The starting design is a 63-residue, three-helix minibinder that lays its first two helices against an arginine-rich face of its target, an L,D-TPase catalytic domain-containing protein from Nocardioides. All structures and binding effects here are predictions and may be mistaken.

Target: MRWRQWLVPALLWVLALTACTTPNAAPDAVPAATSTATSTATPTAPRASSAATSTEWAARIPARTRQVVRTISSDRWCTRVHCTVTQAWAKSHGRWTMVREFRSSIGPQGWGKTRKDDGRTPVGVFRIKITFSTTATNPGRMPWRRRLPTSNVTDDNGRLYNTWVEEPWRTDGDRPSMRSGFVVDYNHVRLRAGAGPAPVQGAGSGIFYHTSRPGRPWEPSEGCTRVGDPRDMRWLLTWLRPGTRPRVVQNL

Starting binder: MLREILDAYNKDFSDPDLTDDEERDAAEELFDILLAMGLSEEEAADIVERFQRGYRRRKRRRR

Computed backbone of the complex, before any changes:
Amino acid sequence: MRWRQWLVPALLWVLALTACTTPNAAPDAVPAATSTATSTATPTAPRASSAATSTEWAARIPARTRQVVRTISSDRWCTRVHCTVTQAWAKSHGRWTMVREFRSSIGPQGWGKTRKDDGRTPVGVFRIKITFSTTATNPGRMPWRRRLPTSNVTDDNGRLYNTWVEEPWRTDGDRPSMRSGFVVDYNHVRLRAGAGPAPVQGAGSGIFYHTSRPGRPWEPSEGCTRVGDPRDMRWLLTWLRPGTRPRVVQNL
Amino acid sequence: MLREILDAYNKDFSDPDLTDDEERDAAEELFDILLAMGLSEEEAADIVERFQRGYRRRKRRRR
Repeated sequence: MRWRQWLVPALLWVLALTACTTPNAAPDAVPAATSTATSTATPTAPRASSAATSTEWAARIPARTRQVVRTISSDRWCTRVHCTVTQAWAKSHGRWTMVREFRSSIGPQGWGKTRKDDGRTPVGVFRIKITFSTTATNPGRMPWRRRLPTSNVTDDNGRLYNTWVEEPWRTDGDRPSMRSGFVVDYNHVRLRAGAGPAPVQGAGSGIFYHTSRPGRPWEPSEGCTRVGDPRDMRWLLTWLRPGTRPRVVQNL
Repeated sequence: MLREILDAYNKDFSDPDLTDDEERDAAEELFDILLAMGLSEEEAADIVERFQRGYRRRKRRRR
């Protein structure tokens, strides 16, 4: 009898998303205009490595990790605070090589998530908790769960906070932006009730890599990473291998 | 699928250069993966313990 209370919070949450991000993607965020003070710098530092091609982040991950999904700020395809690129890196013969780079977007407030609803994406190094897709079988070799219309990682405080559950009343769990992706192991996310350490209430939930909505590759998330082209997400799911100890590297 | 994951971790646990810290991290990560694949905590622990026993045997032979 209490399931109807979940519909009200979910509906308000969805409406808030639409109202905040849909009209212009960055309503009052004119950060590109306010941060133009640095544009006068002369590009005379020929020896500095570009952040996009640097491998200094490798010192922050396990030595035996051989695959990395790295997301960093980028102004190459848009100039908003949520504009990023996502890179796939592989280690072979002791060397890191970028295998692919593709457009992505993050929360409208940028990096540094510390609480739910702050519009920010987490900084740091994370495991991939589980991959998912709507396909009948696993498209790759990572731990995988079929995404269903009933699927949700809950955002309401309480016993199921930041937990993957199947909600019988839900119909939008497999919406286009959620048809393939993976769960970032942020804030003790659970794959079922009671499994593992309890998430910290209110510290943030449901941090995914998933896709943009069709035709909206520039759209920010609420804190997830949106891969702009779903073909790039499909490729990631087929490329990742659990034996490489994959890591997500965000803003490093 | 499970066999492929276990084969990959068996190669790591069999590496003579695996450190004690790396063994602990691999054991924790494998445990989490097995749970994510739907094994019970008991099943996951039994598999991980088998790999850890192999590691401990190899460490004892190292002189």

Binder E4, D12, E29 and D32 form salt bridges with target R141, R245, R247 and R127 respectively, while binder D15, L18 and E22 gather around target R64. Binder I5 rests on target P242, Y9 on target R245, and A36 and M37 on target P143. Each variant changes the best binder so far, called the reference, and is compared with it.

The first variant combines A8L, at a helix 1 alanine that grazes target G243, with E22S, at the helix 2 glutamate paired with target R64. Predicted affinity falls sharply, and the binder has no reliable placement. A lost salt bridge or crowding by leucine could be responsible.

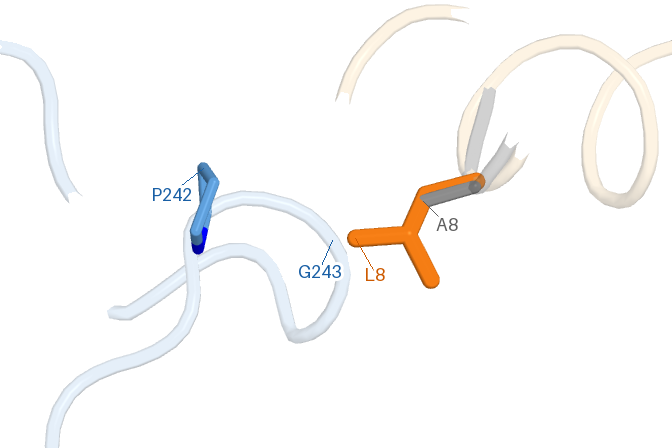
A8L overlaid on the earlier pose near target P242 and G243, with the old side chain gray, the new one orange and target residues blue. Only one of the repeated predictions is pictured each time, with dashes for its possible hydrogen bonds; the text counts only contacts that most of the models share.

E28D shortens a helix 2 acid that only brushes target R127. This variant is predicted to bind better and becomes the reference. The aspartate touches that arginine just as lightly, so the contacts do not explain the gain.

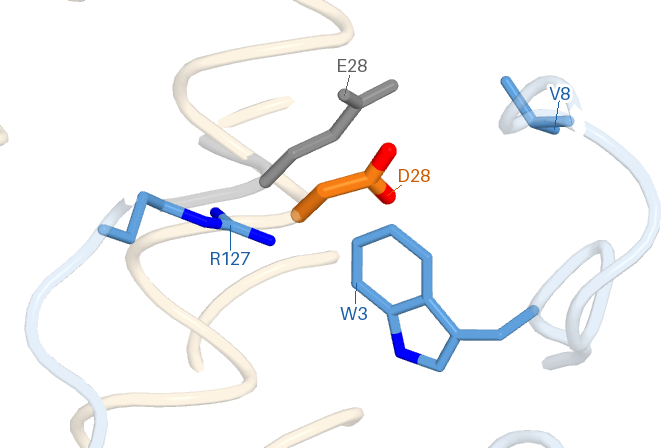
E28D with target W3, V8 and R127.

I5M, D17N, A27F and E29Q come together. Binder I5 lies on target P242, D17 skims target R64, A27 has no stable partner, and E29 sits among target R127, R245 and R247. Predicted binding is much worse, with no dependable pose. Neutralizing an acid amid arginines is a plausible cause, though it is not isolated.

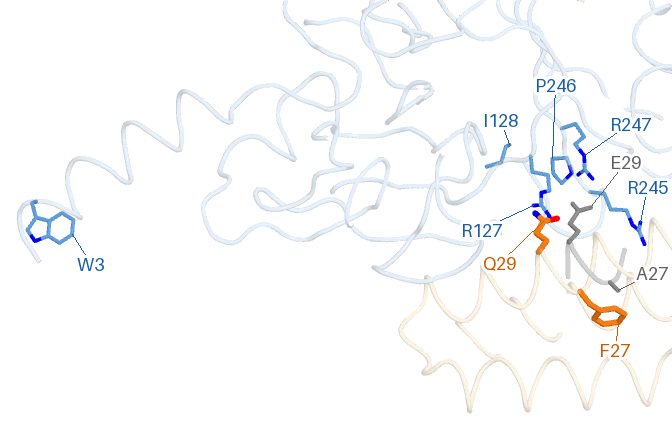
E29Q and A27F with target W3, R127, R245 and R247.

D17S alone replaces the loop aspartate at the fringe of target R64. Predicted affinity is about level, and the reference stays. Serine hydrogen-bonds to that arginine, suggesting that this position can do without a charge.

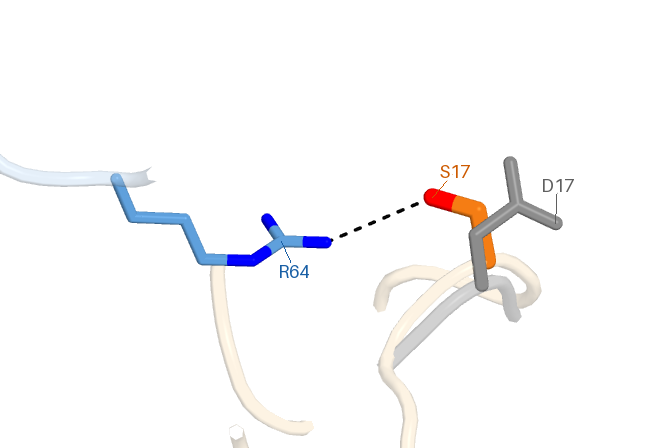
D17S beside target R64.

E22T replaces an acid bridging to target R64, and E49P alters a helix 3 residue with no lasting target contact. The pair is predicted to bind far worse, and its placement is uncertain. Threonine cannot keep the salt bridge, and proline may break the helix.

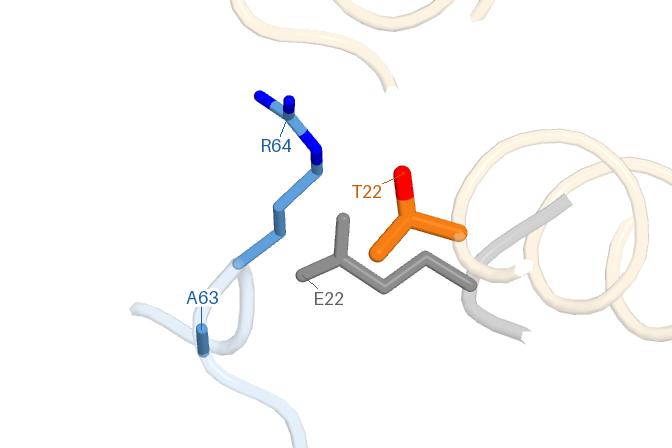
E22T with target A63 and R64.

The next variant carries M1S, D28R, A36R and V48L. Binder M1 leans on target R141, D28 grazes target R127, A36 meets target P143, and V48 has no regular contact. Predicted affinity drops steeply and no clear pose emerges. The added arginines may be repelled by this positive surface, but the changes cannot be separated.

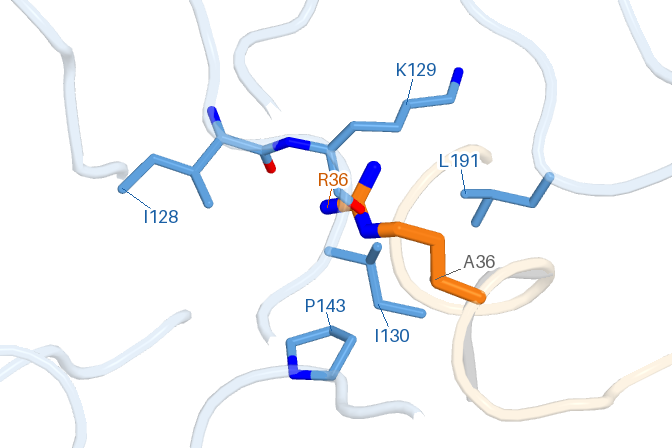
A36R overlaid on the earlier pose near target K129, I130, P143 and L191.

D15N neutralizes a loop aspartate that lies against target R64 in a salt bridge. It is predicted to bind worse. Asparagine keeps only a glancing contact with the arginine, and since its size is nearly the same, the charge is probably what matters.

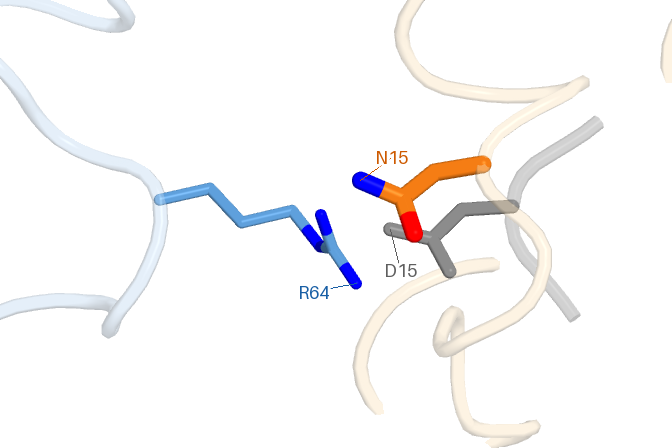
D15N beside target R64.

L18F enlarges a loop residue resting on target R64, while E29D shortens the acid that bridges to target R247 and lies against target R127 and R245. Predicted affinity rises, and both changes are carried forward. Binder F18 stays on target R64, and D29 now forms salt bridges with target R127, R245 and R247. Binder D25 also pairs with the latter two. The shorter acid may fit this cluster better, although phenylalanine could share the credit.

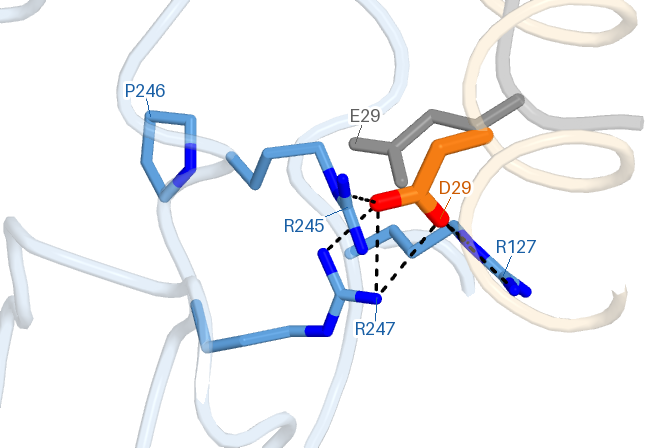
E29D among target R127, R245, P246 and R247.

L39E changes a loop residue whose backbone hydrogen-bonds to target R192, and E41A a helix 3 acid bonded to the backbone of target G196. Predicted binding is about the same, so neither is kept. The backbone bond at position 39 survives, and binder A41 settles against target W6, perhaps trading one modest contact for another.

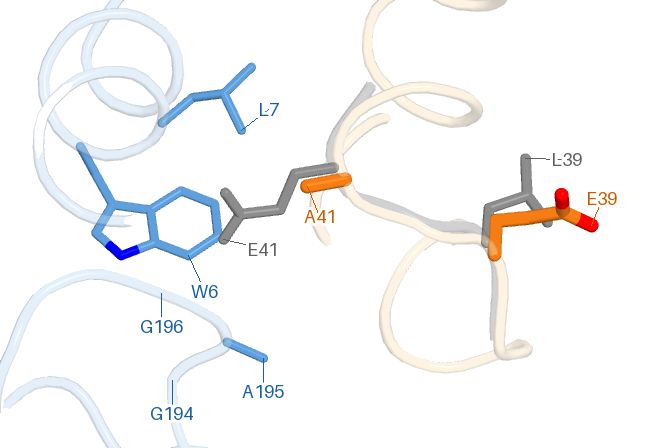
E41A and L39E with target W6, L7 and G196.

A36F puts a ring on the small helix 2 residue facing target P143. The variant is predicted to bind far worse. Phenylalanine also reaches target I130, W144, R145 and L191, but binder D25 and D29 lose their bridges to target R245, and binder M37 leaves target P143. The bulk probably wedges the helix out of place despite its added contacts.

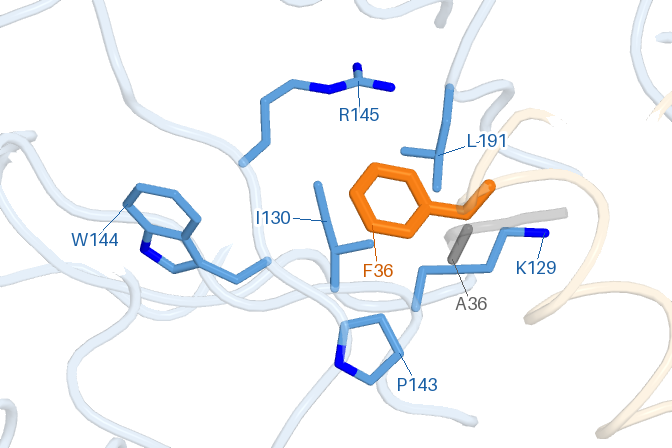
A36F with target I130, P143, W144, R145 and L191.

E22Y and E41R replace the acids that engage target R64 and the backbone of target G196. Predicted affinity falls a long way, leaving no trustworthy pose. Position 22 again loses its charge alongside another change, and the shift toward positive charge probably suits this target poorly.

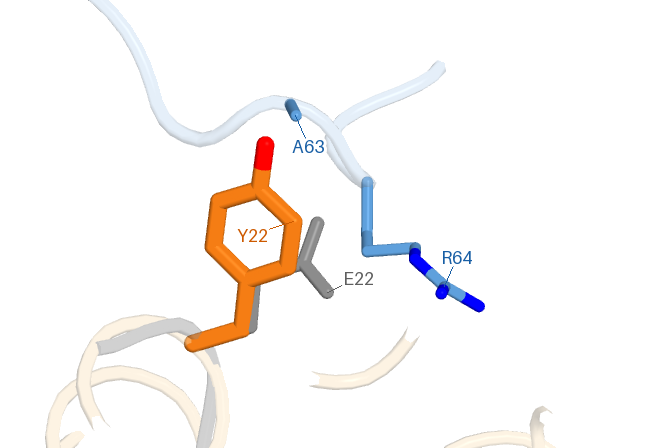
E22Y overlaid on the earlier pose near target A63 and R64.

Another variant combines D12Y, D17E, A26D and D29V. Binder D12 bridges to target R64 and R245, D29 holds the arginine cluster, and D17 and A26 lightly touch target R64 and R245 respectively. It is predicted to bind much worse and cannot be placed with confidence. Removing two well-placed acids likely costs more than a new one at position 26 can repay.

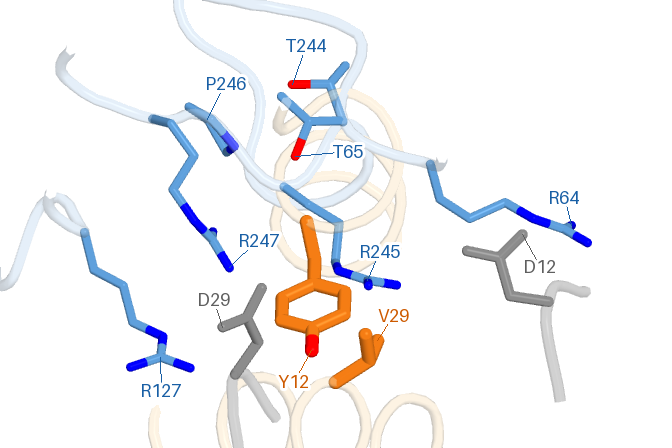
D29V and D12Y overlaid on the earlier pose near target R64, R127, R245 and R247.

M1Q, I5V, E41L and R63Q are made together. The binder's terminal M1 and R63 have no stable contacts in this reference, I5 sits on target P242, and E41 bonds to target G196. Predicted binding improves, making this the reference. Binder L41 lies against target W6, V5 keeps the proline contact, and Q1 skims target N138, R141 and M142. Binder D28 also gains a hydrogen bond to the backbone of target W3. Leucine against tryptophan is a plausible hydrophobic gain, but no change is tested alone.

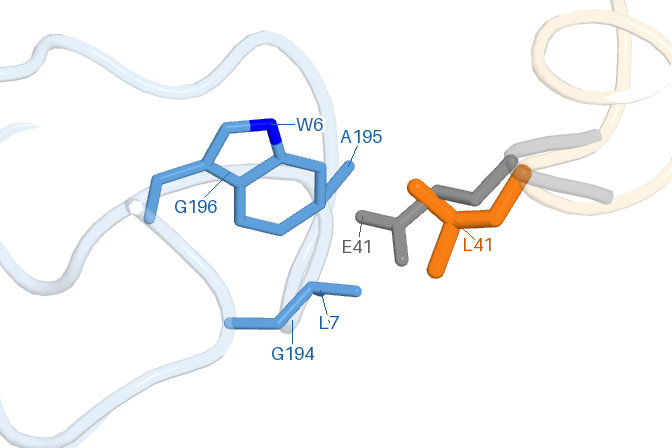
E41L with target W6, L7 and G196.

Y9F removes the hydroxyl from the helix 1 ring lying on target R245. Predicted affinity holds steady, and tyrosine stays. Phenylalanine makes the same contact, so the ring appears to do the work.

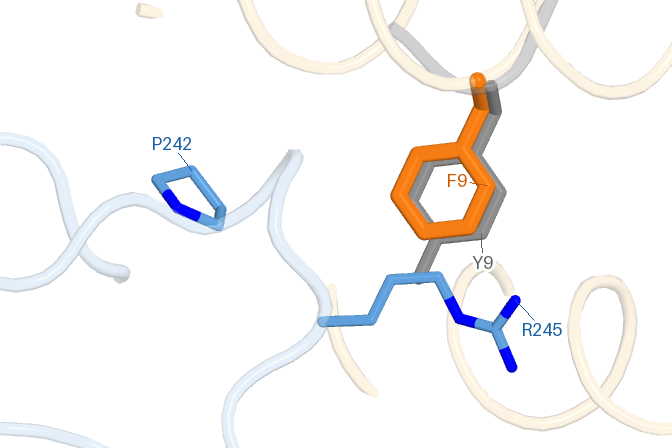
Y9F with target P242 and R245.

D28Y replaces an acid that now bridges to target R2 and bonds to the backbone of target W3. With it comes Q52W, at a helix 3 residue touching target M1 and W3. The result is a large fall in predicted affinity. The binder shifts, with Y28 on target R127 and R192 and W52 on the target's first three residues, while binder F31 and L41 lose target W6. Either the lost charge or the added bulk may disturb the fit.

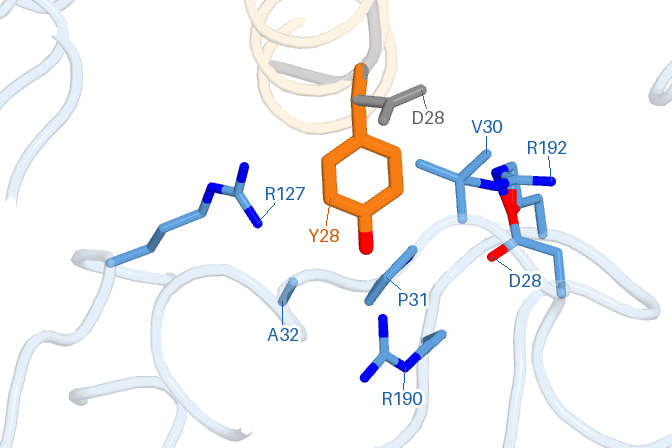
D28Y, with the old binder overlaid on the new pose, near target R127, R190 and R192.

E22D shortens an acid paired with target R64, and R24A trims a helix 2 residue without a steady partner. Predicted binding is essentially unchanged, and the reference stands. Binder D22 keeps the salt bridge, and the backbone of A24 bonds to target R2. Charge seems to matter more than length at position 22.

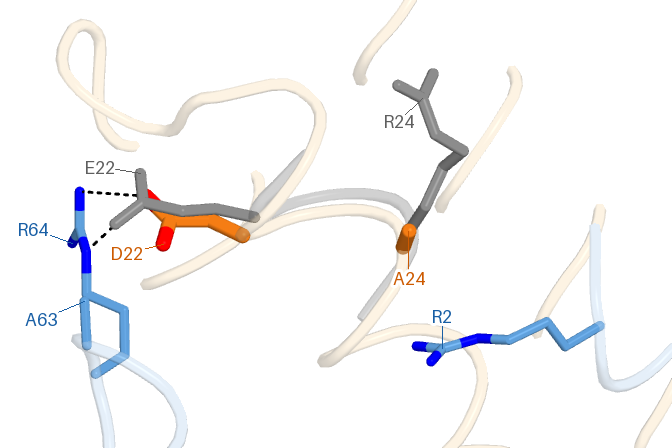
E22D and R24A with target R2, A63 and R64.

D32W replaces a helix 2 acid that now pairs with target K129 but also sits near the like charge of target D185. It is predicted to bind far worse. Tryptophan lies against target K129, H188 and L191, the pose moves, and binder D28 leaves target R2 and W3 for target R192. Any relief from repulsion is apparently outweighed by the lost bridge and the displacement.

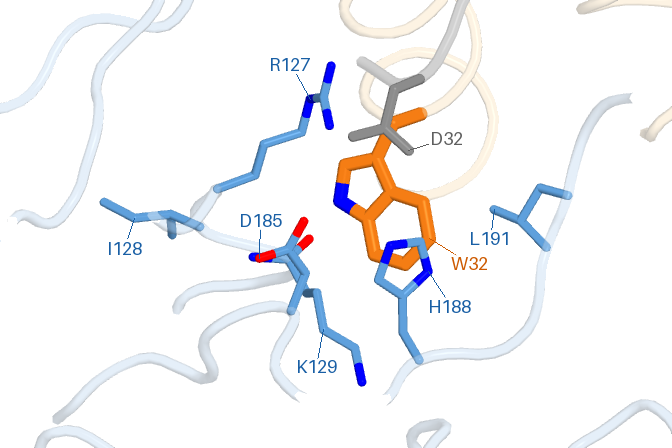
D32W with target K129, D185, H188 and L191.

D25L changes a helix 2 acid that by now only grazes target R127 and R245. Predicted affinity hardly moves, and the change is not kept. Leucine meets target P62 while binder D28 loses its hold on target R2 and W3, so gain and loss may cancel.

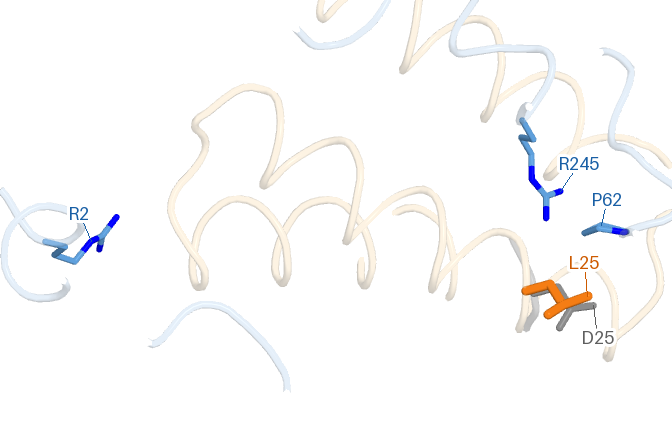
D25L with target R2, P62 and R245.

The best design overall carries M1Q, I5V, L18F, E28D, E29D, E41L and R63Q. It is predicted to bind far better than the start, with a confidently modelled interface.

Final binder: QLREVLDAYNKDFSDPDFTDDEERDAADDLFDILLAMGLSLEEAADIVERFQRGYRRRKRRRQ

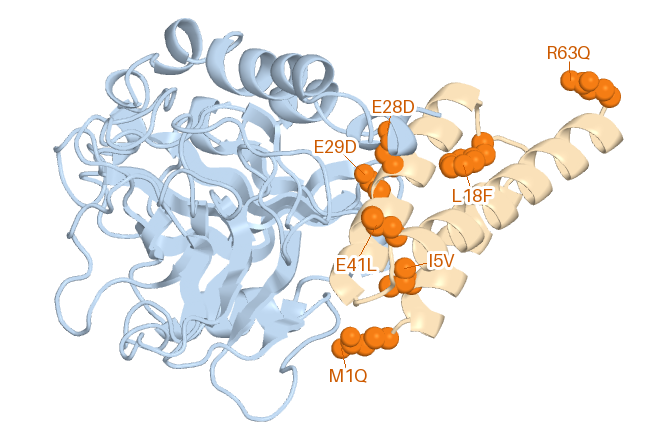
The final complex, with the target pale blue, the binder pale orange and side chains that differ from the start as orange spheres.

The predictions favor a binder that meets this target's positive residues with well-placed acids. Binder D12, D15 and either acid at position 22 surround target R64. Along helix 2, aspartates suit position 28 against target R2, position 29 amid target R127, R245 and R247, and position 32 against target K129. The acids at 17 and 25 appear dispensable.

Nonpolar contacts complete the favored interface: an aromatic ring at 9 on target R245, phenylalanine at 18 on target R64, and binder V5, I33, M37 and a small A36 over target P242 and P143. Binder F31, L35, L41, A45 and V48 cover target W3 and W6. The predictions argue against neutralizing the central acids, against large rings at 32 and 36 and, less certainly, against a ring at 28, added arginines or proline in a helix.